Designing a minibinder for phosphoribosylpyrophosphate synthetase

How can a small protein grip a surface where positive and negative charges lie among hydrophobic side chains? Covering a greasy patch releases water, but covering a charge is costly unless it finds a partner. This site on phosphoribosylpyrophosphate synthetase from Bacteroidota presents both situations. All structures and outcomes here are computed, not measured, and real binding may differ.

Target sequence: MSNEYAKNERDNIEKYQAKGYTSNFSVVDGKLVDVEEKTKYTPQQVFVVEEHRYEGMSNPSDMSILYVIKTEDNNKGTALIGYGPTGNLNAAEFFKDIPKENYNN

Starting binder: QPLGMTYRAVLDSVMHLEGDRYKVHLVVYAEDRRGNVREQHWHFFLNARTDRIYGIQAYGVKSPEEYAEAAEAVREKAKEVARALRELRR

In silico complex, binder last:
Amino acid sequence: MSNEYAKNERDNIEKYQAKGYTSNFSVVDGKLVDVEEKTKYTPQQVFVVEEHRYEGMSNPSDMSILYVIKTEDNNKGTALIGYGPTGNLNAAEFFKDIPKENYNN
Amino acid sequence: QPLGMTYRAVLDSVMHLEGDRYKVHLVVYAEDRRGNVREQHWHFFLNARTDRIYGIQAYGVKSPEEYAEAAEAVREKAKEVARALRELRR
């Protein structure tokens, strides 16, 4: 179950990498950070191209969302964000603060 | 040294997905100059052929600067894990 779940997350990330979304993003302290380039972005600088939600049937605390992202400076990548009891609450606020006109454009 | 921290990454678990693809959990012990230690928890996918990590979920990291510093230790440990996995498949 969890192995198959992780394969689905991985498959979608690799799919978007093949489309040029190759950067790896995380949310730390209210900023979107690129792990390789060390660049940081505010919510206003981020565009969400797609969202993919993953839920664990046996454990709802395993819920995650894959965000497909483009930044103002054309840095394209993905962010995989876990939501649950141990989830990243700062990430939820970050994505909530992204201007709604920056979603799905 | 912006933060004066040291980072030690320890492998917690590896799950094989398929082919050269794995899901990895590392615990990173972040120690300040006074000897206080905090744990960070890093989860990511690993391509053991290329040493590439992606799909990163990191918990217990306090700032973007700390993230960048810890990520160096994480990438080095991921290379070690990838090498070990390749040797098991000989």

Each step mutates the best design so far and is compared with it. Residues belong to the binder unless marked as the target's.

Problem 1. I'm tempted to drop the variant with serine in place of Gln1, valine in place of Leu17 and aspartate in place of Glu65. Would I miss a better binder?

Solution. Yes, it is predicted to bind better, and all three mutations carry forward. On the first strand, valine keeps leucine's contacts with target Ala6 and Lys7 but loses target Arg10 and a backbone hydrogen bond. Neighbouring Glu18 gains a salt bridge to target Lys7, which may help. Asp65 still pairs with target Lys40, and position 1 makes no lasting contact.

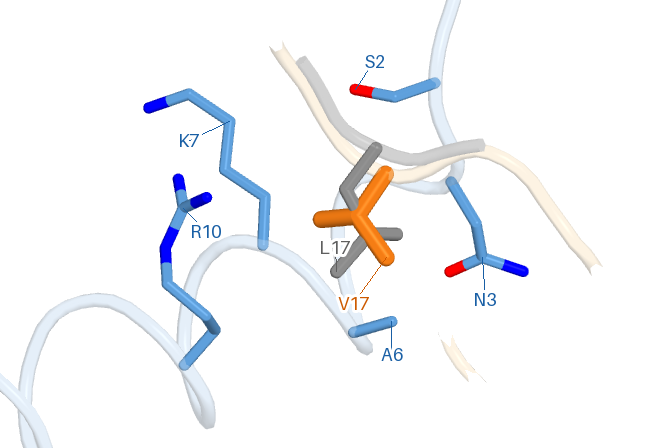
Valine (orange) in place of Leu17 (gray), near target Ala6, Lys7 and Arg10 (blue). Each close-up shows one of several predicted models, with close polar atoms joined by dashes; a bond that most other predictions lack is treated as absent in the text.

Problem 2. Does glutamate in place of Met15 weaken binding?

Solution. No, predicted binding strengthens, and Glu15 is kept. Both side chains rest against target Asn3 from the first strand, so the contacts do not explain the gain.

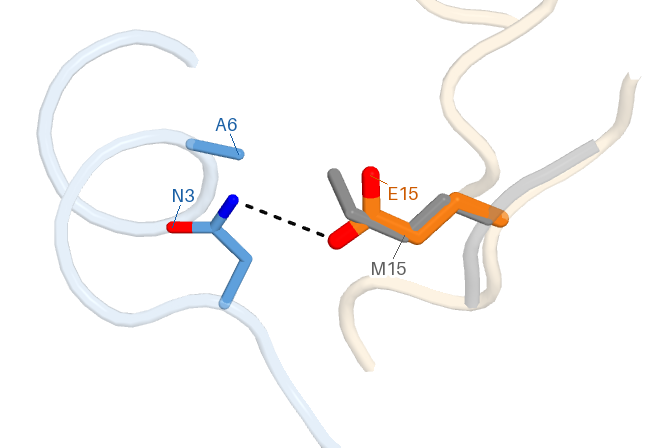
Glutamate in place of Met15, near target Asn3 and Ala6.

Problem 3. Before I order leucine in place of Glu18, glutamate in place of Gln57 and lysine in place of Arg75, do they hurt binding?

Solution. Yes, predicted binding suffers badly, and no reliable complex emerges. Glu18 had paired with target Lys7 and Arg10, which leucine cannot do. Gln57 and Arg75 had hydrogen-bonded to the target backbone at Gly82 and Val35, so any of the three could matter.

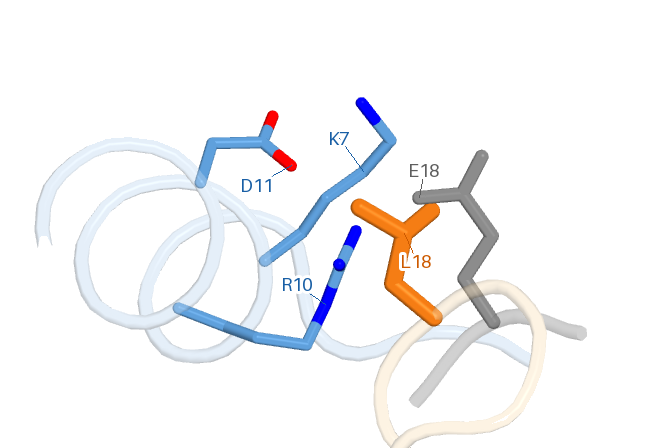
Leucine in place of Glu18, overlaid on the earlier pose near target Lys7, Arg10 and Asp11.

Problem 4. What would you anticipate from tyrosine in place of Phe45, tyrosine in place of Gly55 and valine in place of Tyr67?

Solution. A steep predicted decline, with the binder's placement uncertain. Phe45 had nestled against the target helix, and Tyr67 had covered target Val28, Val33 and Val35. Valine probably covers less, and loop position 55 may lack room for a ring.

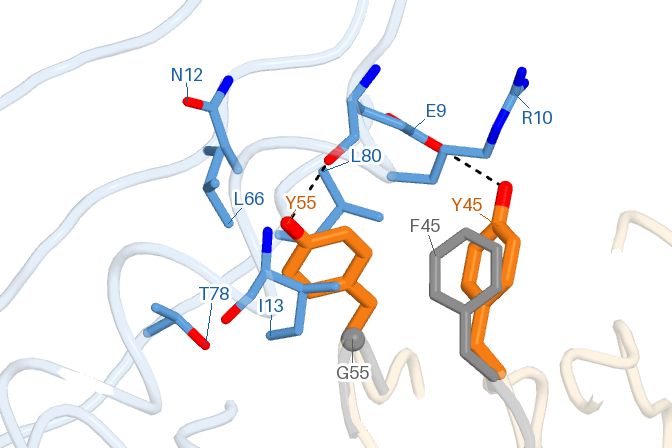
Tyrosines in place of Gly55 and Phe45, near target Glu9, Arg10, Ile13 and Leu80.

Problem 5. Would skipping glutamine in place of Val17 with glutamate in place of Asp65 mean missing a better binder?

Solution. Yes, modelled binding improves, making this the best design so far. Gln17 trades packing on target Ala6 and Lys7 for a hydrogen bond to target Arg10. Position 65 pairs with target Lys40 either way, so the new bond is a plausible but unisolated cause.

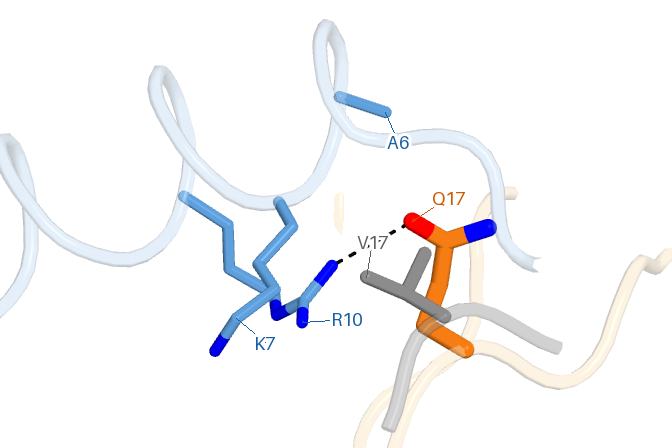
Glutamine in place of Val17, near target Ala6, Lys7 and Arg10.

Problem 6. Do leucine in place of Gln17, glutamate in place of Arg52 and glutamate in place of Tyr67 weaken binding?

Solution. Yes, greatly, in a prediction that yields no dependable pose. The old residues hydrogen-bonded to target Arg10, Thr22 and Ser26, respectively. Glu67 would also bring a charge against the target's valines, probably a poor match.

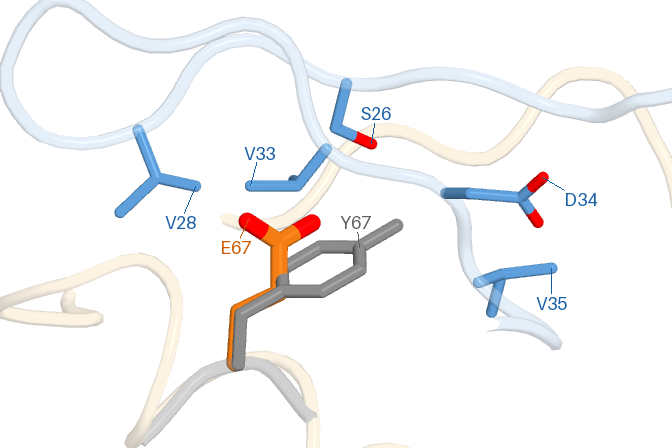
Glutamate in place of Tyr67, overlaid on the earlier pose near target Ser26, Val28, Val33 and Val35.

Problem 7. Before tyrosine in place of Phe45 and histidine in place of Ser63 go on the order sheet, do they hurt?

Solution. Yes, expected binding falls sharply, and the new contacts are unclear. Phe45 had touched target Ala6, Glu9, Arg10 and Ile13, where an added hydroxyl may be costly to bury. Loop residue Ser63 only grazed target Val28 and Asp29, but histidine could crowd them.

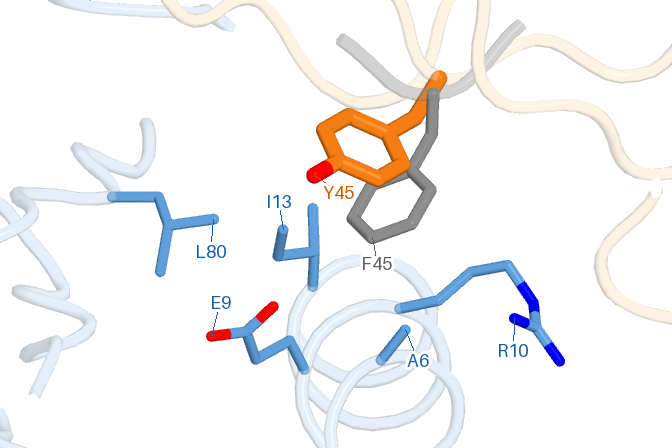
Tyrosine in place of Phe45, overlaid on the earlier pose near target Ala6, Glu9 and Ile13.

Problem 8. If you tried tryptophan in place of Arg52 and asparagine in place of Gln57, what would you expect?

Solution. A large decline in computed binding. These strand positions lose their hydrogen bonds to the target backbone at Thr22 and Gly82, and both replacements merely brush the surface. Asparagine, one carbon shorter than glutamine, may lack the reach.

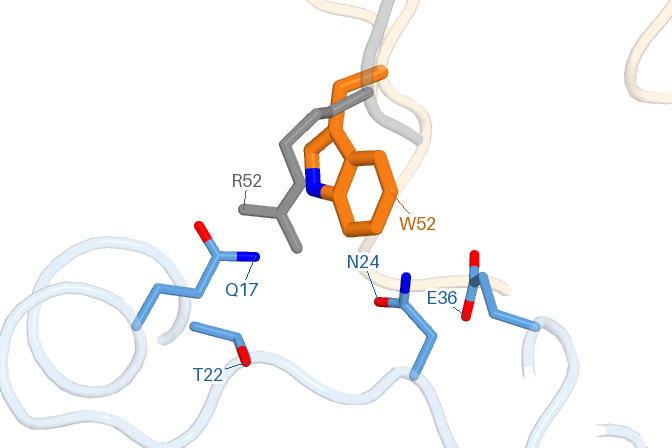
Tryptophan in place of Arg52, near target Gln17, Thr22 and Asn24.

Problem 9. Would I lose a better binder by dropping valine in place of Gln17, serine in place of Arg21 and threonine in place of Ser63?

Solution. No, drop them; predicted binding declines. Ser21 hydrogen-bonds to target Arg10 and Glu14 but lacks arginine's salt bridge to the latter. Val17 gives up its predecessor's hydrogen bond for packing, while Thr63 stays peripheral. The lost interactions may outweigh the new ones.

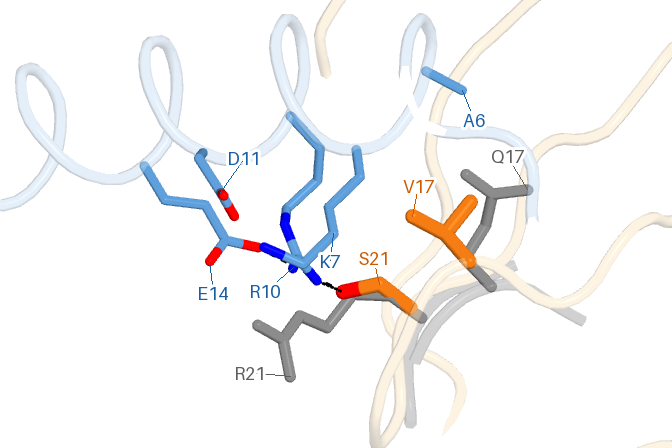
Serine in place of Arg21 and valine in place of Gln17, near target Lys7, Arg10 and Glu14.

Problem 10. Is binding weakened by tyrosine in place of Phe45, methionine in place of Ile56 and arginine in place of Glu65?

Solution. Yes, it is predicted to be far weaker, although Tyr45 gains hydrogen bonds to target Glu9 and the backbone of target Ala6. Met56 still touches target Val35, but Arg65 forfeits the salt bridge to target Lys40. Extra hydrogen bonds do not guarantee a better design.

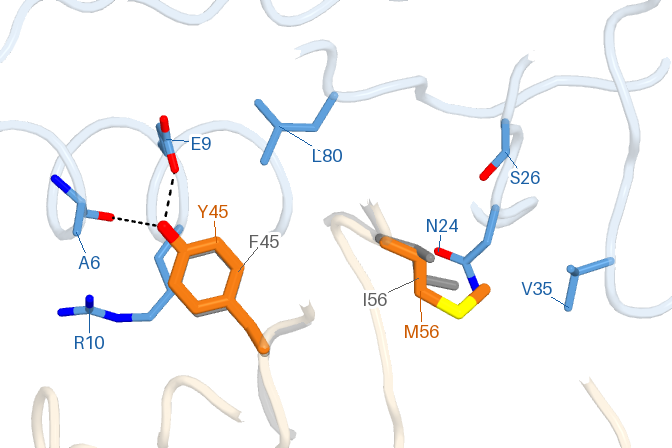
Tyrosine in place of Phe45 and methionine in place of Ile56, near target Ala6, Glu9 and Val35.

Problem 11. Before I order tyrosine in place of Phe45, valine in place of Ile53 and serine in place of Tyr54, will binding suffer?

Solution. Yes, severely, according to a prediction with no trustworthy pose. Tyr54 had lain against target Arg10 and Ile13 and hydrogen-bonded to target Glu14. Serine is probably too small to do both, though the other mutations may share the blame.

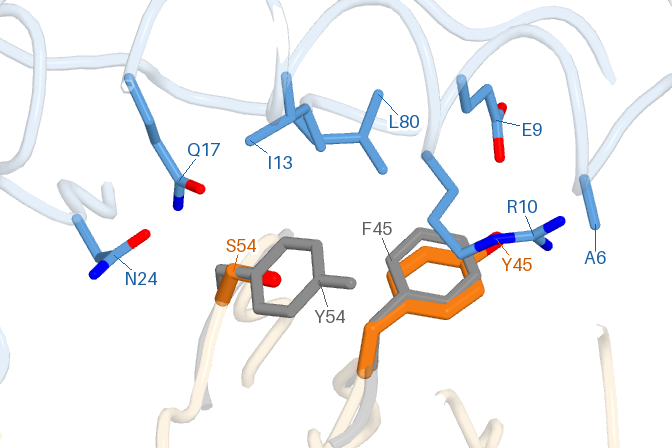
Tyrosine in place of Phe45 and serine in place of Tyr54, overlaid on the earlier pose near target Arg10 and Ile13.

Problem 12. What would you anticipate from threonine in place of Ile56, phenylalanine in place of Ser63 and aspartate in place of Glu65?

Solution. A large predicted decline, leaving the arrangement unresolved. Polar threonine may suit target Val35 less than isoleucine does, and Phe63 may be too bulky. Asp65 reached target Lys40 in step 1, making it a less likely culprit.

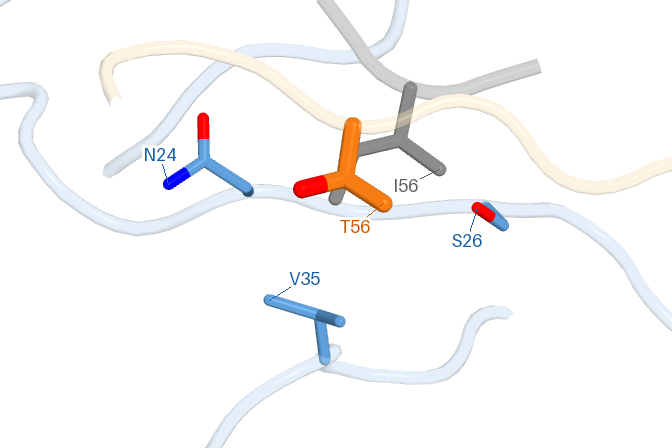
Threonine in place of Ile56, overlaid on the earlier pose near target Asn24, Ser26 and Val35.

Problem 13. I might omit phenylalanine in place of Glu18 with leucine in place of Ile53. Would I miss a better binder?

Solution. No, modelled binding is much worse, with no reliable placement. As in step 3, position 18 loses the charge that paired with target Lys7 and Arg10. Ile53 bonds to target Asn24 through its backbone, so leucine's effect is harder to judge.

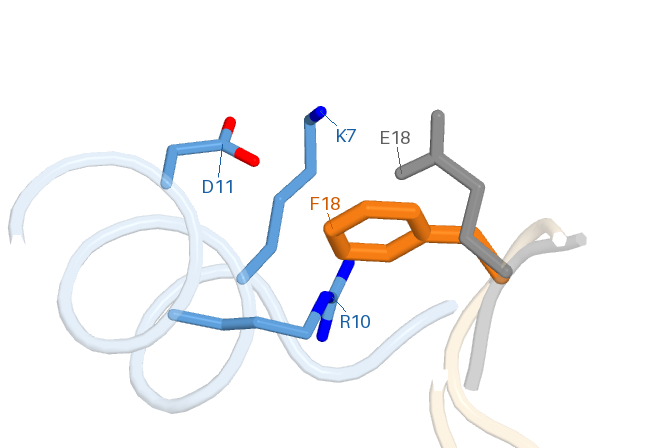
Phenylalanine in place of Glu18, overlaid on the earlier pose near target Lys7 and Arg10.

Problem 14. Do methionine in place of Arg52, glutamine in place of Gly55 and leucine in place of Ile56 weaken binding?

Solution. Yes, the predicted loss is large and the geometry uncertain. Methionine cannot donate arginine's hydrogen bond to target Thr22. Glutamine may crowd target Ile13, Asn24 and Leu80, which glycine only skimmed, and leucine may fit target Val35 differently.

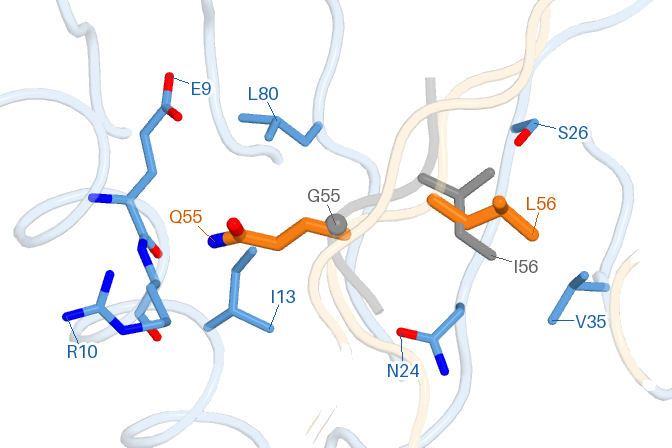
Leucine in place of Ile56 and glutamine in place of Gly55, overlaid on the earlier pose near target Ile13, Asn24 and Val35.

Problem 15. Before ordering tyrosine in place of Phe45 and glutamate in place of Pro64, should I expect harm?

Solution. Yes, computed binding suffers heavily, without a convincing complex. Pro64 had tucked against target Lys31, Val33 and Lys40 at the start of the binder's helix. Flexible glutamate may lose that fit, but Tyr45 is again a suspect.

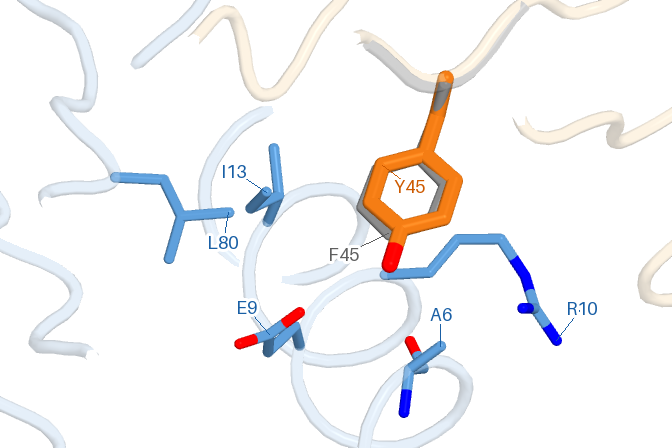
Tyrosine in place of Phe45, overlaid on the earlier pose near target Glu9, Arg10 and Ile13.

Problem 16. What would you expect from valine in place of Arg21, glutamate in place of Phe45 and valine in place of Tyr54?

Solution. A sharp predicted decline, with no settled pose. The mutations remove two rings covering target Arg10 and Ile13 and two polar partners of target Glu14, probably loosening the hold on that helix.

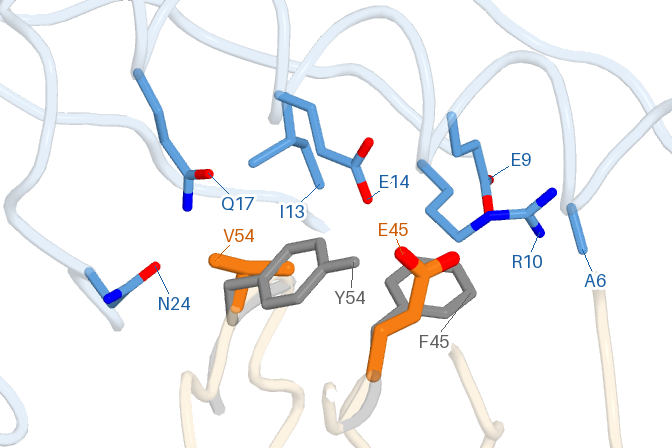
Valine in place of Tyr54 and glutamate in place of Phe45, overlaid on the earlier pose near target Arg10, Ile13 and Glu14.

The best design overall comes from step 5. It differs from the start at Ser1, Glu15 and Gln17 and is predicted to bind far better.

Final binder: SPLGMTYRAVLDSVEHQEGDRYKVHLVVYAEDRRGNVREQHWHFFLNARTDRIYGIQAYGVKSPEEYAEAAEAVREKAKEVARALRELRR

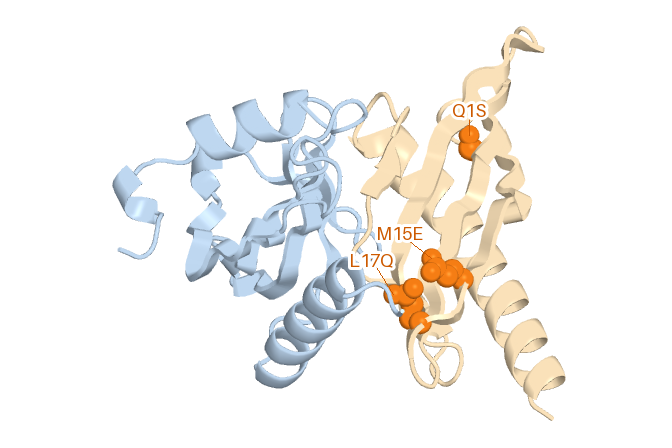
The final complex, with the target pale blue, the binder pale orange and side chains that differ from the start as orange spheres.

Along the target helix, the predictions favor aromatic Phe45 and Tyr54 over target Arg10 and Ile13, edged by polar partners: Gln17 for target Arg10, acidic Glu18 for target Lys7 and Arg10, and basic Arg21 for target Glu14. Against the target's valines they favor the nonpolar surfaces of Ile56, Pro64 and Tyr67, with an acid at position 65 for target Lys40. Long hydrogen-bond donors at positions 52, 57 and 75 reach the target backbone, while Ile53's backbone meets target Asn24.

Only the preference for Glu15 rests on a lone mutation, and the rest is inferred from contacts and combinations. With that caution, the predictions favor avoiding tyrosine or glutamate at 45, hydrophobic residues at 18, bulk at 55 and 63, and smaller replacements for Tyr54 and Tyr67.